An antibody Fv against ribosomal protein L33

A surface that mixes positive charges with exposed hydrophobic groups sets a binder two tasks: covering the nonpolar patches, and compensating any charged group that loses its water along the way. The site considered here, on bacterial 50S ribosomal protein L33, posed this problem, with lysines and arginines lying among aromatic and aliphatic side chains on strands and adjoining loops. All structures and outcomes below were computed predictions, and binding was never measured.

Target sequence: MIEFYDVKSRSKVKVPEANIVKKKTTRKTKSGATQTRYQFVAEYNGMKLFKFINEETFNKATDIKEGK

Starting Fv: VH: EVQLVESGGGLVQPGGSLRLSCAASGFTFSKFFMNWVRQAPGKGLEWVGEIFSKAFDYTTHYAESVKGRFTISRDDSKNSLYLQMNSLKTEDTAVYYCARIETKFVLTDWEDEETSPWGQGTTVTVSS VL: DIVMTQTPLSLSVTPGQPASISCKSSQSVELSENNIFLNWVLQKPGQSPQRLIYEASNRSSGVPDRFSGSGSGTDFTLKISRVEAEDVGVYYCMQQLSAPTFGQGTKLEIK

The two are predicted to dock like this:
């Protein structure tokens, strides 16, 4: 179970790992620097919930399927 | 260029009604939550209310000071946000801003998170 | 509602000197690991508000390096390393963990 914030109810909720994917994205800033972002993305009550995580948490989450 | 333009402000008597509009351009309006924020003369910023995107059933929330009197709506096909104000009081006198206040829990695009546009405001004066 | 309290409410600064503004929230505006819902907003004289800092420490596009934000949980700070004339205005902290609420504002003036 991983904790997310449900903005609609304005409360913390716990989501089973089976309903979560982990995601890595990159972009270039205006200055040309590369930024990398890691997230958990949960399906909850017909919504997608998002949570930023660090690289260590991303790599350690071996039980969580990687999304595109 | 991302732009929000409010309109519909004016002079109204206590107990009256007024409808404000906010025209959005330069971004995918239907993707975002939208907010009304007001500023009474010489005072600080006060959040008035919000409306969520279609993905969140257009859910609305209001500050306690306006609940039951104000109604927020939107028309995504017209890129427009509305504030219906009923039973107006003198303490509702303010400049009203529409604003896209970032909510990272529902946004996945970094460019959307880096901008937080505010309009130039429209003035509402409630006075006898 | 989460109450946001700013200190000081007014600040007079000699050009080139540093400035610091404190913001305290009535409850944590931080979720687990790196999820902080604290922004700083500047309203320059005669202008609409503009966001300076998001997630406590990230500068918005076009904001000079002399602005920096820090803090966690309930305690946050905005610092200006060298105040310039263009920095005058009212600075607000704002949370968006729940329904957005603003601090009272801090008026920055050049002395």
């Amino acid at each position: 179970m991983i904790e997310f914030y449900d903005v609609k109810s304005r409360s913390k909720v716990k989501v089973p790992e089976a309903n979560i994917v982990k995601k890595k994205t990159t972009r270039k800033t205006k200055s040309g620097a590369t930024q990398t972002r890691y997230q958990f993305v949960a399906e909850y009550n017909g919504m997608k919930l998002f949570k930023f995580i660090n690289e260590e948490t991303f790599n350690k989450a071996t039980d969580i399927k990687e999304g595109k | 260029e991302v732009q929000l333009v409010e309109s519909g402000g004016g002079l109204v008597q206590p107990g009256g009604s007024l409808r404000l509009s906010c025209a959005a351009s330069g971004f995918t309006f239907s993707k975002f939550f939208m907010n009304w924020v007001r500023q009474a003369p010489g005072k600080g910023l006060e959040w008035v209310g919000e409306i969520f995107s279609k993905a969140f059933d257009y859910t609305t929330h209001y500050a306690e000071s306006v609940k039951g009197r104000f109604t927020i709506s939107r028309d995504d096909s017209k890129n427009s946000l509305y504030l219906q104000m009923n039973s107006l009081k003198t303490e509702d006198t303010a400049v009203y801003y529409c604003a896209r206040i970032e909510t990272k829990f529902v946004l996945t695009d970094w460019e959307d998170e880096e901008t937080s546009p505010w309009g130039q405001g429209t003035t509402v004066t409630v006075s006898s | 509602d989460i109450v946001m309290t700013q200190t000081p409410l007014s600040l007079s600064v000699t050009p080139g000197q540093p400035a610091s503004i404190s913001c305290k929230s009535s409850q944590s505006v931080e979720l687990s690991e790196n999820n902080i819902f604290l922004n700083w907003v500047l309203q320059k004289p005669g202008q609409s508000p503009q966001r300076l800092i998001y997630e406590a420490s990230n500068r918005s596009s076009g904001v000079p390096d002399r602005f920096s934000g820090s803090g966690s949980g309930t305690d946050f700070t905005l610092k200006i390393s060298r105040v310039e004339a263009e920095d005058v205005g009212v600075y607000y902290c704002m949370q968006q963990l729940s329904a957005p609420t603003f601090g009272q504002g801090t008026k920055l003036e050049i002395k």

Numbering runs sequentially along each chain. Antibody residues are marked VH or VL, and unmarked residues belong to the target. Each mutant was made from, and compared with, the best design so far, called the reference.

The mutant VH E50K + F52I + W110Y ranked lower than the starting design. Originally VH E50 formed a salt bridge with R10, VH F52 rested against V7 and K8, and VH W110, in CDR-H3, covered R27, Q35, T36 and R37. The mutant could not be placed reliably on the target, so charge repulsion and reduced packing remained only plausible explanations.

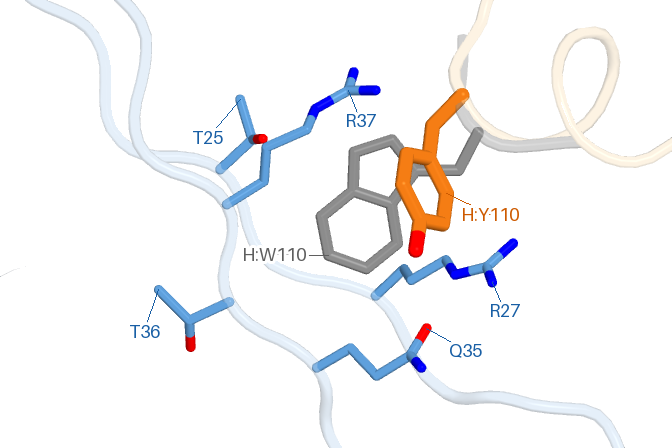
VH W110Y overlaid on the reference pose, with the old side chain gray, the new one orange, and target T25, R27, Q35, T36 and R37 blue. The close-ups each come from a single predicted structure, whose polar contacts are dashed; the description keeps to bonds found in a majority of the models.

VH E50W + F52A + E114Q also ranked lower. It removed the acids that had paired with R10 and R27, and cut the ring beside V7 and K8 down to a methyl group. Again no dependable binding geometry emerged, and the loss could not be assigned to any one mutation.

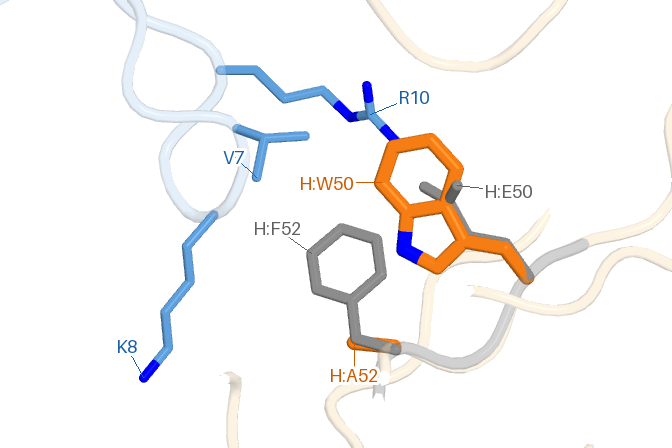
VH E50W and VH F52A overlaid on the reference pose, near target V7, K8 and R10.

VH T103Y + VL L97F ranked far higher and became the reference. The CDR-H3 threonine had only grazed V7, whereas tyrosine packed against it and hydrogen-bonded to R10. In CDR-L3, phenylalanine kept the leucine's packing and backbone hydrogen bond with Y5 while also reaching K12. Elsewhere, VH F56 and VH H61 gained contacts with K8, although VH K104 now lay near the similarly charged R37. The larger rings probably filled the interface better, but their separate contributions were not resolved.

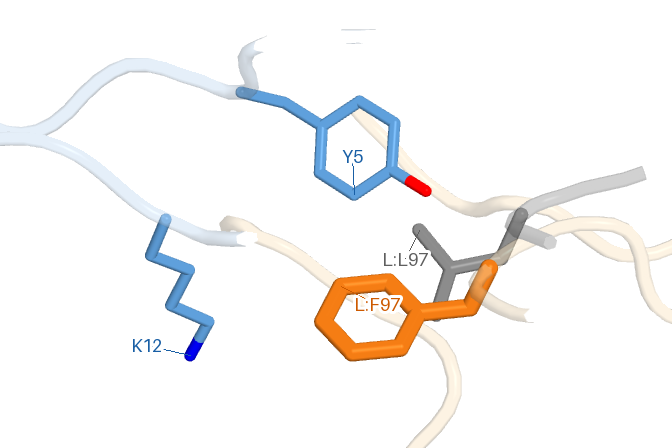
VL L97F beside target Y5 and K12.

With VH F33Y + Y103Q + E111Y, the design ranked far lower. VH F33, in CDR-H1, and VH Y103 had both covered V7, and neither replacement held a stable contact. The hydrogen bond from VH 103 to R10 disappeared, as did aromatic packing on K8, while VH 111 only brushed R27 before and after. Disruption around V7 and K8 was the likeliest cause.

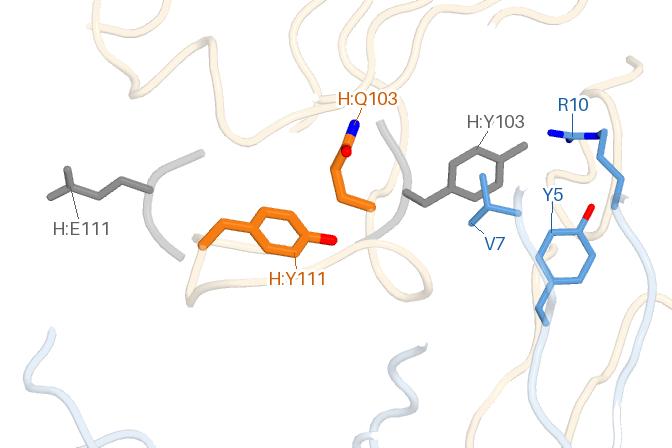
VH Y103Q and VH E111Y, shown with target Y5, V7 and R10.

VH K104S left the ranking about the same and was not kept. Serine removed the positive charge near R37, and VH F105 gained a backbone hydrogen bond to Q39, but most of the lysine's packing on target F52 was lost. These effects may have cancelled.

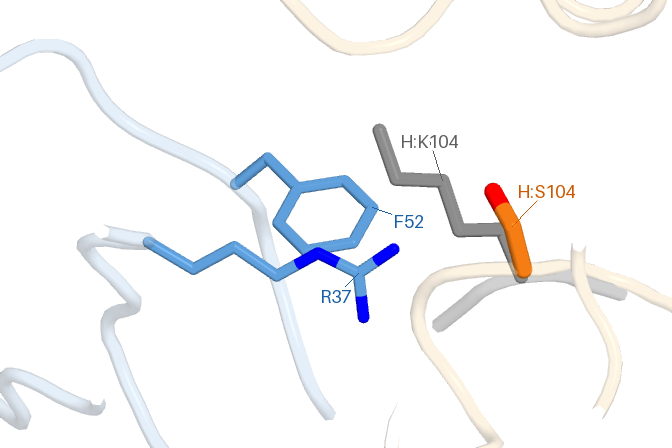
VH K104S with target R37 and F52.

The mutant VH F52L ranked roughly level with the reference, which stayed in place. Leucine lay against V7 and K8 as phenylalanine had, and VH H61 gained a hydrogen bond to R10. Hydrophobic bulk apparently sufficed at this CDR-H2 position, with or without a ring.

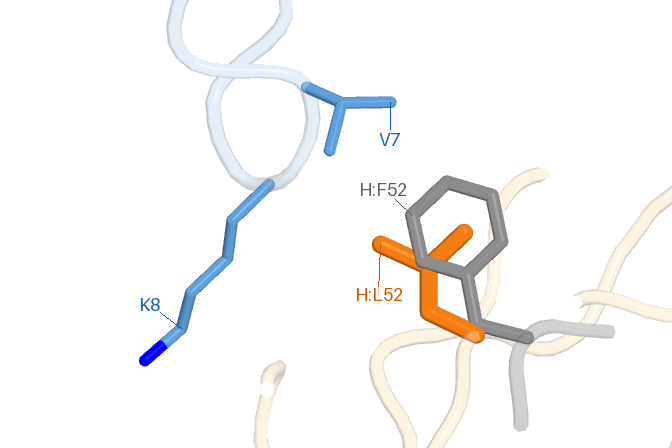
VH F52L beside target V7 and K8.

VL F97D ranked far lower. Aspartate preserved the backbone hydrogen bond to Y5 and formed a salt bridge with K12, but gave up the ring's packing on both. An ion pair must pay for stripping water from its charges, and this one probably could not replace the lost nonpolar contact.

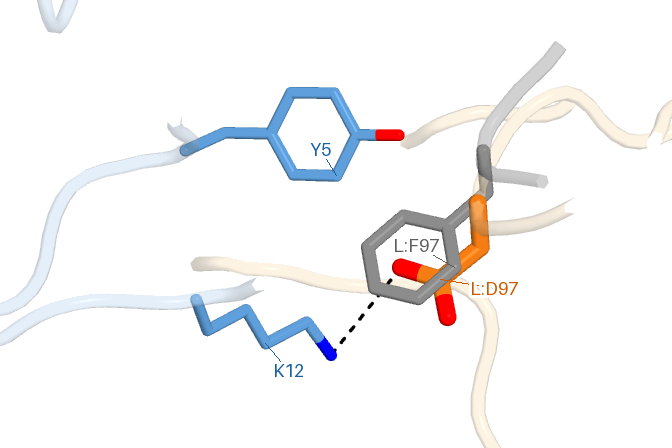
VL F97D beside target Y5 and K12.

A far lower rank also followed VH E50L + K104L. Leucine at VH 104 still rested on target F52 and carried no charge to oppose R37. Leucine at VH 50, however, scarcely reached R10, where glutamate had made a salt bridge. Depriving that arginine of a polar partner seemed the more likely cost, though VH W110 also lost contact with T26, and VL N34 with I53.

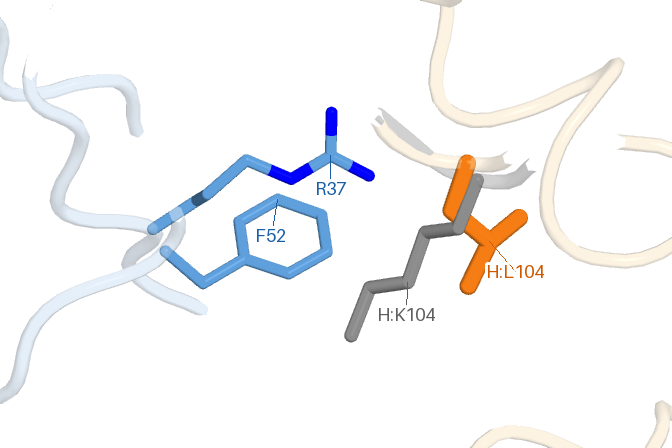
VH K104L with target R37 and F52.

VH T108I + VL L31I + VL S32D ranked lower. VH 108, previously without a lasting contact, now met target F50, and VL 32 went from a glancing contact to a salt bridge with K51. Against this, VL 31 in CDR-L1 exchanged E3, F4 and K51 for Y5, keeping K12, and VL N34 left I53. The β-branched isoleucine may have fitted CDR-L1 poorly, but this combination could not separate the effects.

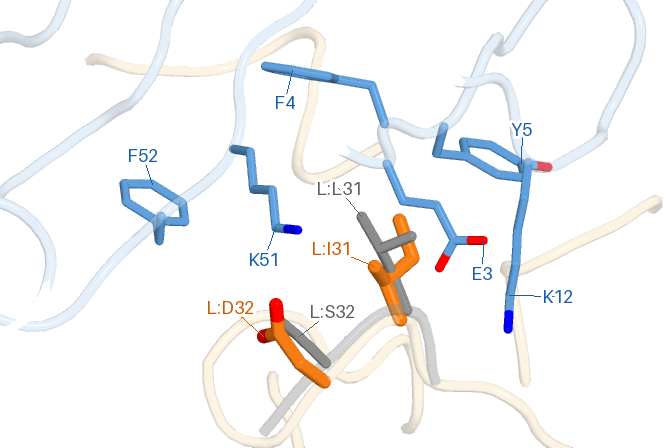
VL L31I and VL S32D with target E3, F4, Y5, K12, K51 and F52.

The pair VH W110R + VL N34G ranked far lower. Tryptophan had spanned T26, R27, Q35 and R37, and asparagine had leaned on target F52 and I53. Neither replacement engaged the target consistently, and the salt bridge from VH E113 to R37 vanished too. An indole can lie flat along arginine side chains, whereas another arginine risks repulsion; glycine may also have loosened CDR-L1.

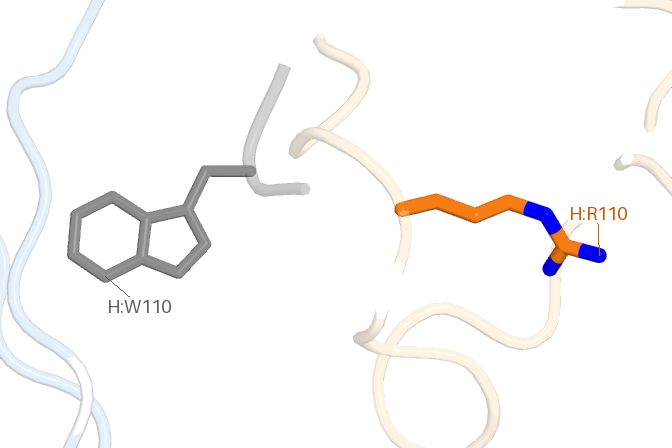
VH W110R, with the reference binder overlaid on the mutant's pose and no target residue near enough to draw.

On its own, VH D57Y ranked lower. The CDR-H2 aspartate had paired with K8, while tyrosine instead contacted M47 and hydrogen-bonded to the backbone of N45. VH T59 took over from VH F56 in packing against K8. The new contacts apparently did not repay the loss of the salt bridge.

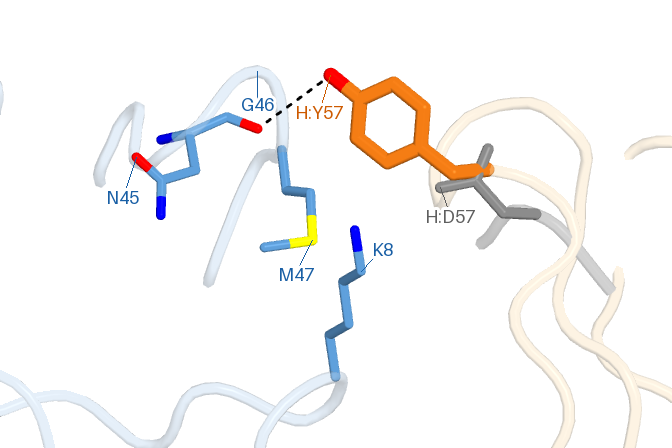
VH D57Y with target K8, N45, G46 and M47.

VH K104S + V106L + E113R ranked higher and was carried forward as the reference. Leucine at VH 106 packed against V7 and target F50, where valine had hardly reached V7. VH 113 traded its salt bridge with R37 for packing on target F52. Serine behaved as before, and VH F105 again bonded to Q39 through its backbone, while losing contact with Y5. Since VH K104S alone had been neutral, the gain presumably involved one or both of the other mutations.

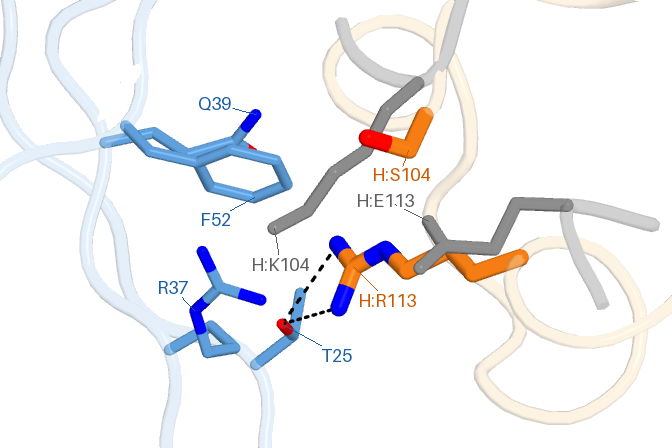
VH E113R and VH K104S with target T25, R37, Q39 and F52.

The rank was essentially unchanged by VH E50Q, so glutamate was retained. Glutamine replaced the salt bridge to R10 with a hydrogen bond, and VH H61 lost its contacts with K8. This suggested that a neutral hydrogen-bond acceptor could serve R10 about as well as a charged one.

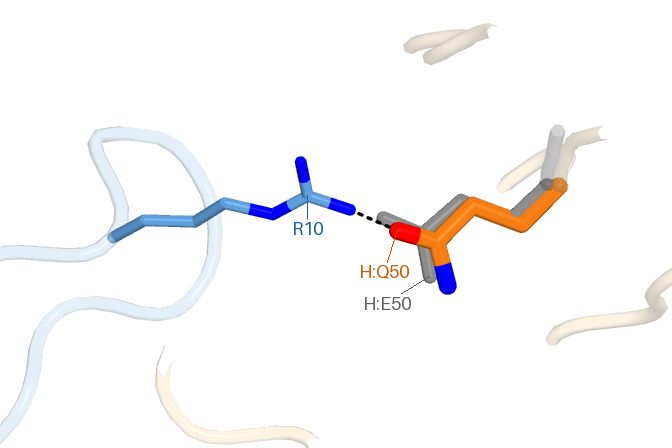
VH E50Q beside target R10.

VL S32D ranked higher and became the reference. Serine had only skimmed target K51 and F52, whereas aspartate formed a salt bridge with K51, with no other contact changes apparent. That ion pair was the likely source of the gain. The same mutation had appeared in a lower-ranking triple mutant, where its companions or the different background may have masked its value.

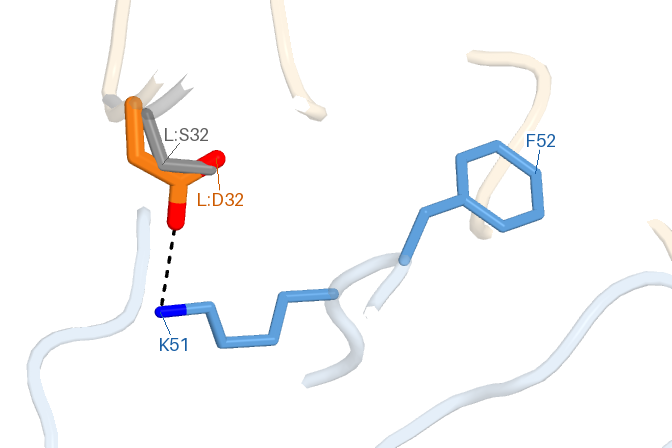
VL S32D beside target K51 and F52.

VH E50K + R113Y + E114L ranked lower. Lysine at VH 50 lost the link to R10, and tyrosine at VH 113 kept neither the arginine's packing on target F52 nor the hydrogen bond it now made to T25. Leucine at VH 114 still touched R27 but could not pair with its charge. Any of these losses could have outweighed the packing gained elsewhere on M47 and T26.

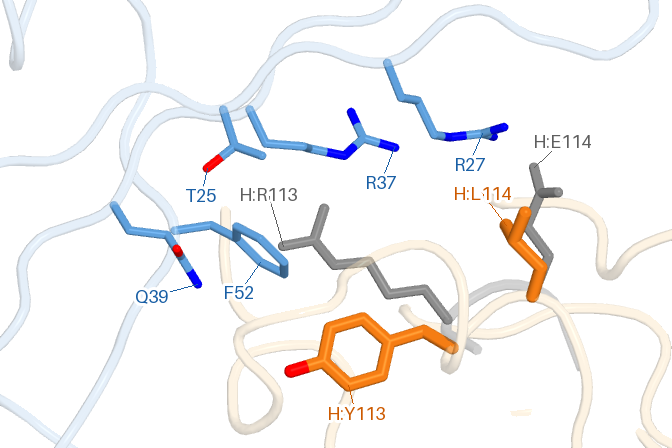
VH R113Y and VH E114L with target T25, R27, R37, Q39 and F52.

The best design of the series carried VH T103Y + K104S + V106L + E113R and VL S32D + L97F. It ranked far higher than the start, and its interface was predicted with confidence.

Final Fv: VH: EVQLVESGGGLVQPGGSLRLSCAASGFTFSKFFMNWVRQAPGKGLEWVGEIFSKAFDYTTHYAESVKGRFTISRDDSKNSLYLQMNSLKTEDTAVYYCARIEYSFLLTDWEDRETSPWGQGTTVTVSS VL: DIVMTQTPLSLSVTPGQPASISCKSSQSVELDENNIFLNWVLQKPGQSPQRLIYEASNRSSGVPDRFSGSGSGTDFTLKISRVEAEDVGVYYCMQQFSAPTFGQGTKLEIK

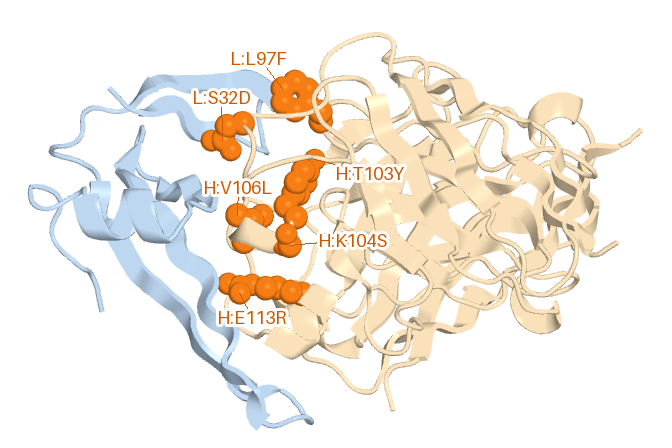
The final complex, with the target pale blue, the binder pale orange, and side chains that differ from the start as orange spheres.

For this target, the predictions favored generous nonpolar cover over Y5 and V7, with aromatic rings at VL 97, VH 33 and VH 103, and either phenylalanine or leucine at VH 52. The evidence was most direct for VL 97. VH Y103 ended up packing on Y5 and V7 without its earlier hydrogen bond to R10, so its ring may have mattered more than its hydroxyl. VH F105, VH L106 and VH R113 extended the cover across target F50 and F52. VH W110 lay over the strands bearing R27 and R37, while VL L31 and VL N34 supplied packing from CDR-L1, although mutations at these three positions were tested only in combination.

Around this core, the predictions favored well-placed partners for the basic residues: aspartate at VL 32 for K51, aspartate at VH 57 for K8, glutamate or glutamine at VH 50 for R10, and probably glutamate at VH 114 for R27. They disfavored designs with a basic or hydrophobic residue at VH 50, designs that uncovered V7 or gave up the tryptophan, and the exchange of a well-packed ring for an acid, even one that made a salt bridge.